Target, a type II restriction endonuclease from Gammaproteobacteria (possibly a single domain): MNKTKGCLIANFATVPNSVSNRRKSRAGKSLELHLEHLFIEHGLRHFSTQAITEGNKKPDFLFPSAGAYHDTEFPVENLRMLAVKTTCKDRWRQILNEADKIHQVHLFTLQEGVSLAQYREMRESGVRLVVPSSLHKKYPEAVRAELMTLGAFIAELTELYADIP

Starting minibinder: EEEDTEEDLAVDEEVLEEELGMTQEEFERDPDIRFLAFLLLYVQRDILAVEEGLSEEERESHAVMRRIARLFARRMEKRAQ

The two are predicted to dock like this:
């Protein structure tokens, strides 16, 4: 009988960054952690999750690294940003300007479809959607052709960074 | 008929291969399926033990994850037919 309600909250507030604490955090944790593990498992190791960009903003994922983002010699066209939101109808604009150098950003979402009009607004703002393939049928046909799967996203970035040590 | 009794579908590679119509290699190489399988396992674990400390946004996120995992599970069942 050592379970108390305050212990759960305190454990989350004081849990150190270690693999053993991952079991406790899994009981209430975000898509970002699961995506990070998935990227590593599929060989996409070139990313940063704790980078700080202009204005103290913190994109969920930067590729291939925070160092590359801040390197004036690294080609801007080869930088990528992935934001993560479980749903995005009301909050996708929050990801804009999280990385000033990256004009077209990617948003991973479990959103079960958006209207064509809403998608056009996202596209005009420079947002491209990454959606698990089985959810694509929830989107209008015209939008579906422009969606990326996780597999396509990982494959593109793996190829893009193949020569980076 | 008693031979047809099976335990709950765990993430058993042989059962998944038979019911999903995918080879083990295809299952392991498809990040979209693997992510949803991982999401299903996450939902099946005891996330209720943590909901008391979650914000409203976190609770909504978990509800969406549960719904998506359930949709994935139903799709896998139909594919096994």
């Amino acid at each position: 009988m050592n379970k108390t309600k305050g212990c759960l909250i305190a454990n989350f507030a004081t849990v150190p960054n270690s693999v053993s604490n991952r079991r406790k955090s899994r009981a209430g944790k975000s898509l970002e952690l699961h995506l990070e593990h998935l990227f590593i498992e599929h060989g996409l190791r070139h990313f940063s999750t704790q980078a700080i960009t202009e204005g103290n903003k913190k994109p969920d994922f930067l590729f291939p690294s925070a160092g590359a983002y801040h390197d004036t010699e690294f080609p801007v066209e080869n930088l990528r940003m992935l934001a993560v939101k479980t749903t995005c109808k009301d909050r996708w604009r929050q990801i804009l300007n999280e990385a000033d150098k990256i004009h077209q950003v990617h948003l991973f979402t479990l959103q079960e479809g958006v209207s064509l009009a809403q998608y056009r607004e996202m596209r005009e703002s420079g947002v491209r959607l990454v959606v698990p393939s089985s959810l694509h049928k929830k989107y209008p046909e015209a939008v579906r052709a422009e969606l990326m799967t996780l597999g396509a996203f990982i494959a593109e970035l793996t190829e893009l960074y193949a020569d980076i040590p | 008929e008693e031979e047809d009794t099976e335990e709950d579908l765990a993430v058993d590679e042989e059962v998944l291969e038979e019911e999903l119509g995918m080879t083990q290699e295809e299952f392991e190489r498809d990040p979209d399926i693997r992510f949803l399988a991982f999401l299903l396992l996450y939902v099946q674990r005891d996330i209720l033990a943590v909901e008391e400390g979650l914000s409203e946004e976190e609770r909504e996120s978990h509800a969406v994850m549960r719904r998506i995992a359930r949709l994935f599970a139903r799709r896998m069942e139909k594919r096994a037919q």

The target site combines helical residues (L31, H34, L35, L38, E41, H42, L150) with loops carrying T86, T87, E112 and P132. The binder meets it mainly through helices 3 and 4. All structures and outcomes here are model predictions, untested by experiment. Replacements are always in the binder, and each is made on the working design, the best so far.

## Design 1

Is D32E+S61A expected to raise or lower affinity?

Result: It is expected to lower it sharply. Binder D32 hydrogen-bonds to the target backbone at S133, L150 and G151, and binder S61 to target T86. Glutamate may be too long for the first role, and alanine lacks the hydroxyl for the second. No reliable pose emerges, and either could be responsible.

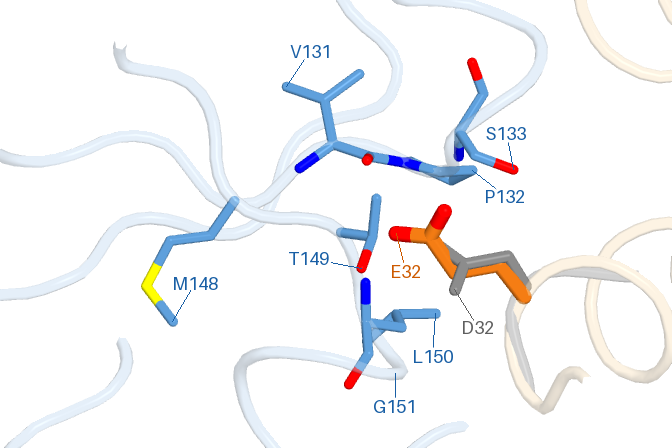
D32E on the earlier pose near target S133, L150 and G151, with the old side chain gray, the new orange and the target blue. These views use one predicted model apiece and draw its polar contacts as dashes; only those that persist from model to model count as bonds in the text.

## Design 2

What does D46M do to predicted binding?

Result: It impairs it severely. Binder D46, in a loop, has no stable target contact, yet with methionine the complex cannot be modelled confidently. The contacts do not explain this.

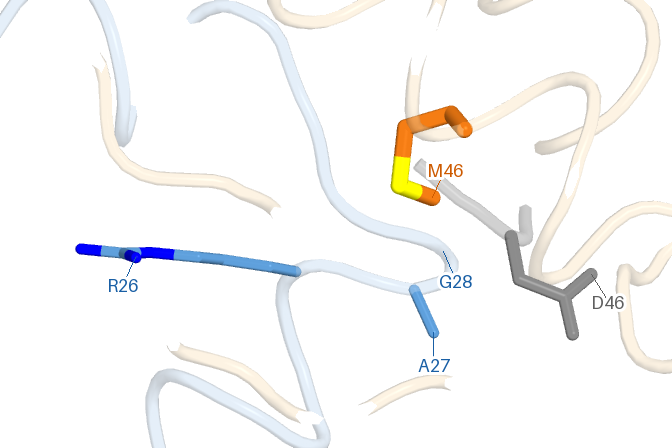
D46M on the earlier pose, near target R26, A27 and G28.

## Design 3

What is P31A+E52F+S61A likely to do to binding?

Result: It is predicted to diminish it greatly, leaving no dependable pose. Binder P31 rests against target L38, H42, G151 and I154, a patch alanine may fill poorly. However, the binder also loses the S61 hydroxyl and gains an aromatic ring at noncontacting loop position 52, so the cause is unresolved.

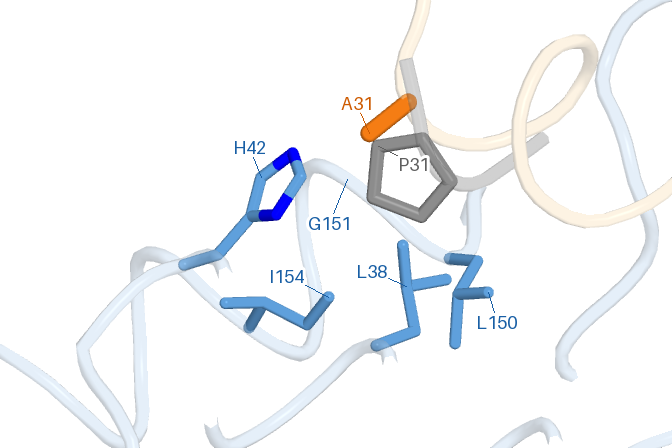
P31A beside target L38, H42, G151 and I154.

## Design 4

Is R45Y predicted to strengthen or weaken binding?

Result: It is predicted to weaken it. Neither side chain at this helix 3 position holds a target contact. Binder E57 stops packing against target R91, so the effect may be indirect.

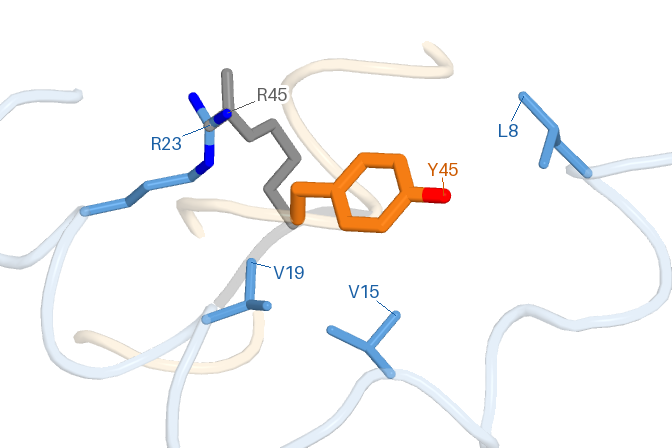
R45Y near target V19 and R23, with the old binder laid onto the new pose.

## Design 5

Should V64Q be a concern for binding?

Result: No, it is predicted to enhance it. Valine in binder helix 4 lies against target T86 and T87. In a shifted pose, glutamine keeps that packing and adds hydrogen bonds to target E112 and the L110 backbone, suggesting that these loops suit a longer, polar side chain. This becomes the working design.

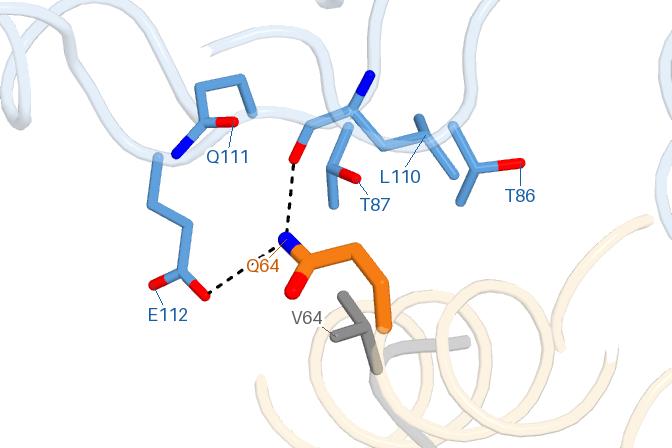
V64Q among target T86, T87, L110 and E112, with the old binder laid onto the new pose.

## Design 6

Will the F38Y+S61D variant bind the target worse?

Result: No, better, by prediction. Binder F38 packs against target H34 and H37; tyrosine stays on H34 and uses its hydroxyl to hydrogen-bond to target E41. Binder D61 trades serine's hydrogen bond to target T86 for a salt bridge with target R91. The pose moves, and binder E60 pairs with target K89. Either replacement may contribute, and both are carried forward.

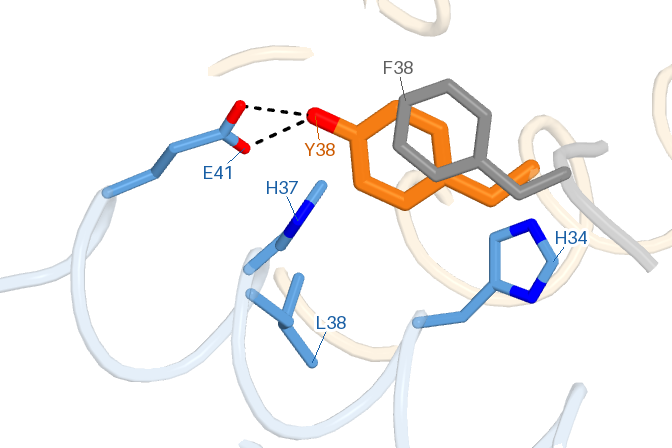
F38Y beside target H34, H37 and E41.

## Design 7

Is D32Y+R75N expected to raise or lower affinity?

Result: It is expected to lower it drastically, with no credible pose. Binder R75 only grazes target S134, whereas binder D32 bonds to the target backbone. Swapping that small carboxylate for a bulky ring is the likelier cause, though it is not isolated.

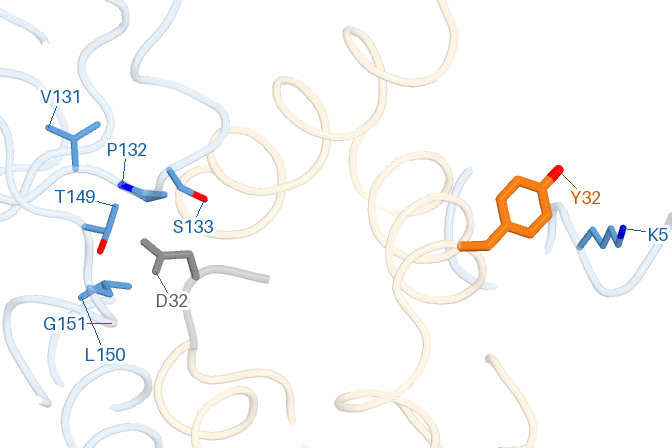
D32Y on the earlier pose, near target S133, L150 and G151.

## Design 8

What does I47D+L48I do to predicted binding?

Result: It leaves it about unchanged. The pose shifts, but neither binder loop position engages the target steadily before or after. The pair is not kept.

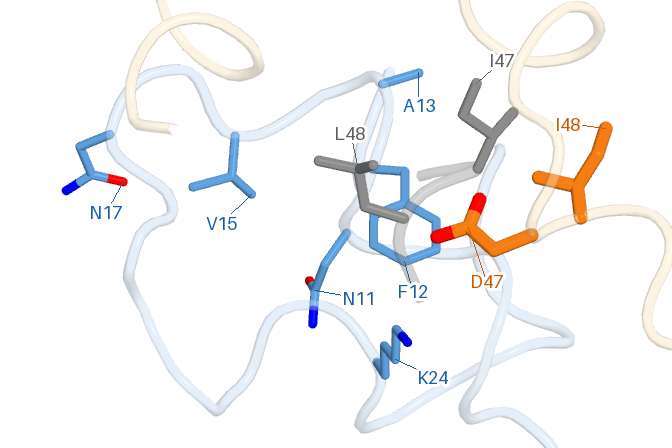
I47D+L48I near target F12, V15 and K24.

## Design 9

What is Q44L likely to do to binding?

Result: It is predicted to diminish it greatly. Binder Q44 has no lasting contact, while leucine packs against target L8 and F12. The pose changes: binder D4, L40 and Y42 gain contacts, but binder E60 loses its salt bridge to target K89. The new hydrophobic contact may draw the binder into a poorer arrangement.

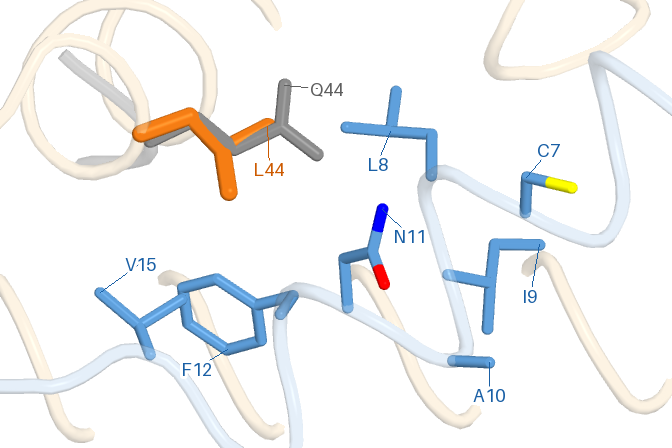
Q44L beside target L8 and F12.

## Design 10

Is P31H predicted to strengthen or weaken binding?

Result: It is predicted to weaken it severely, and no reliable pose remains. Binder proline's compact ring fits against target L38, H42, G151 and I154, where the larger, polar histidine probably cannot. This replacement alone is enough for the loss.

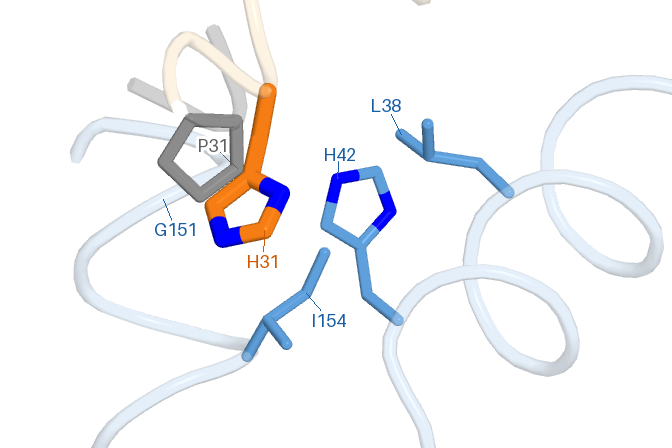
P31H beside target L38, H42, G151 and I154.

## Design 11

Should E6D+F35G be a concern for binding?

Result: Yes, predicted binding is far worse, without a dependable pose. Binder E6 makes no stable contact, but binder F35 nestles among target L31, H34, L35, L38, F108 and L150. Glycine would empty this largely hydrophobic pocket and could loosen helix 3, making it the stronger suspect.

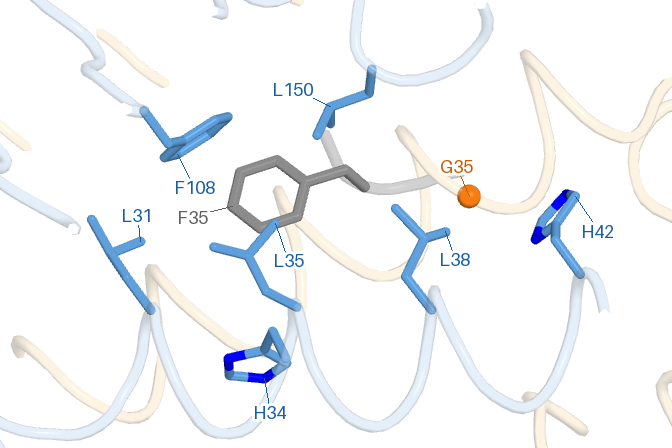
F35G on the earlier pose, among target L31, L35, L38, F108 and L150.

## Design 12

Will the E28L variant bind the target worse?

Result: No, about equally, by prediction. Binder residue 28, in helix 2, hydrogen-bonds to target H42 through its backbone, which leucine preserves. As the pose adjusts, binder R75 bonds to target S134 and binder L36 leaves target P132. The working design stays.

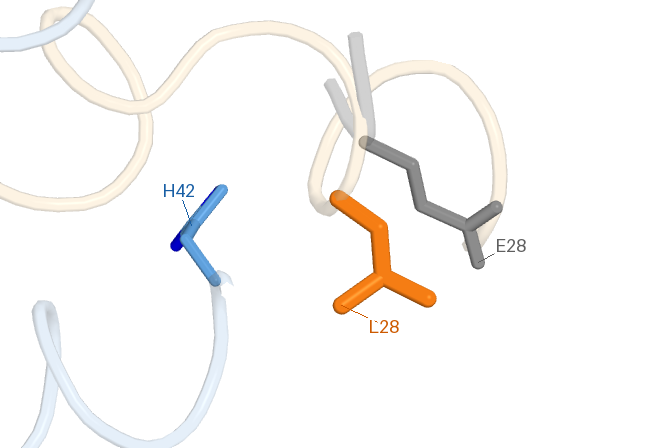
E28L beside target H42.

## Design 13

Is D32N+D61T expected to raise or lower affinity?

Result: It is expected to lower it sharply, leaving no credible pose. Both binder positions lose a negative charge. Asparagine matches D32 in size but may accept hydrogen bonds from the target backbone less well, and threonine cannot salt-bridge to target R91. Their effects cannot be separated.

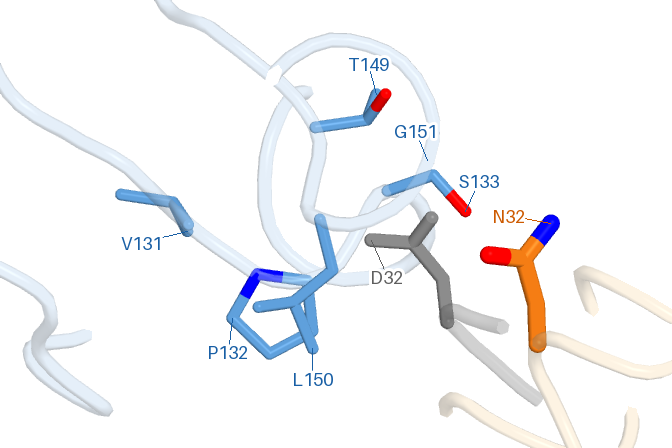
D32N on the earlier pose, near target S133, L150 and G151.

## Design 14

What does A49R do to predicted binding?

Result: It leaves it roughly unchanged. Alanine in this binder loop has no steady contact, and arginine merely brushes target N21, R22 and K24. In the shifted pose, binder Y38 stops packing on target E41 and binder E60 loses target K89. It is not kept.

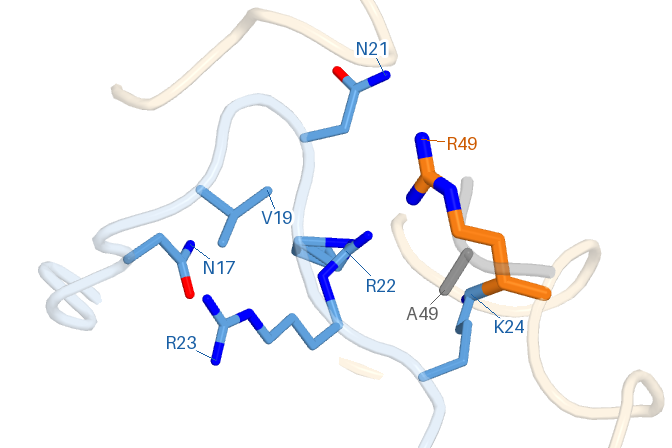
A49R near target N21, R22 and K24.

## Design 15

What is Q44E likely to do to binding?

Result: Little, by prediction. Like glutamine, glutamate makes no lasting contact, suggesting that this position tolerates polar residues better than leucine. With a shift in pose, binder D46 bonds to target S30, while binder Y38 and Y42 lose some packing. The working design stays.

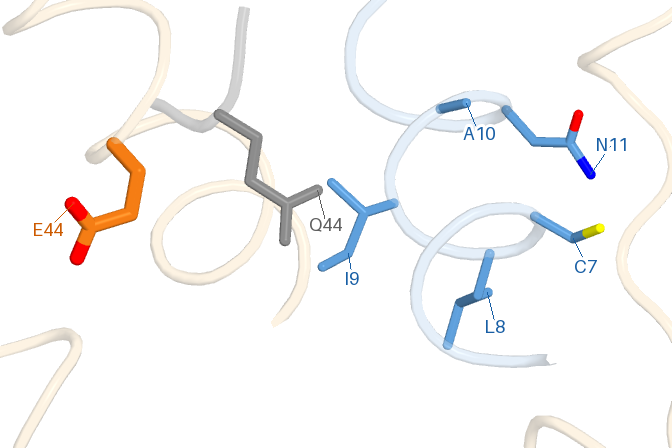
Q44E near target L8, I9 and A10.

## Design 16

Is V11E+L40A+I47G predicted to strengthen or weaken binding?

Result: It is predicted to strengthen it. None of the original residues holds a target contact. Now binder E11, in helix 1, salt-bridges to target K138, binder A40 grazes target I9, and binder G47 forms a backbone hydrogen bond with target S25, perhaps aided by glycine's flexibility. The pose shifts, bringing binder F27 and E28 onto target F12. No single replacement can be credited, and all are kept.

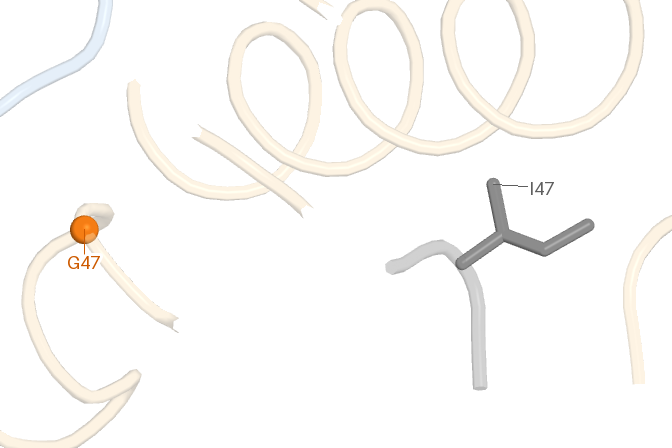
I47G, with the old binder laid onto the new pose and no target residue close enough to draw.

## The final design

The best design carries V11E+F38Y+L40A+I47G+S61D+V64Q. It has a confidently modelled interface and is predicted to bind far better than the start.

Final sequence: EEEDTEEDLAEDEEVLEEELGMTQEEFERDPDIRFLAYLALYVQRDGLAVEEGLSEEEREDHAQMRRIARLFARRMEKRAQ

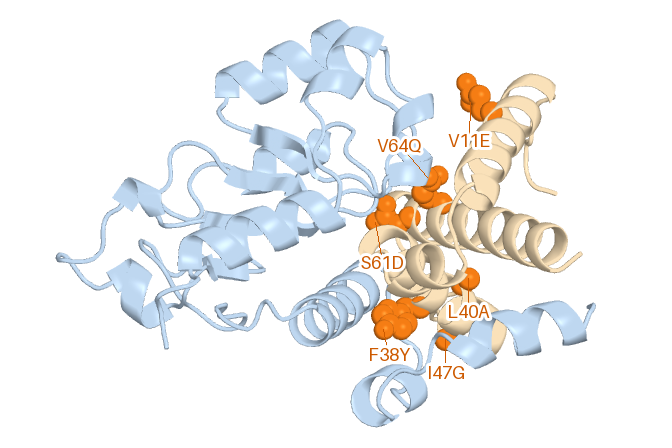
The final complex, with the target pale blue, the binder pale orange and the replaced side chains as orange spheres.

## What this target wants

The predictions favor a helix 3 anchor: compact proline at binder position 31, aspartate at 32 facing the target backbone, and a large hydrophobic ring at 35. Only position 31 is varied alone, so the case for the others rests on contacts and combined replacements.

Around that anchor, they favor polar partners, most clearly binder Q64 reaching the target L110 backbone. Binder Y38 against target E41, acidic binder residues 61 and 11 against target R91 and K138, and glycine at binder 47 each have support only in combination.

The predictions argue against disturbing the anchor, and against leucine at binder 44, tyrosine at 45 or methionine at 46. A position without target contacts is not necessarily free to change, and added contacts do not guarantee better predicted binding.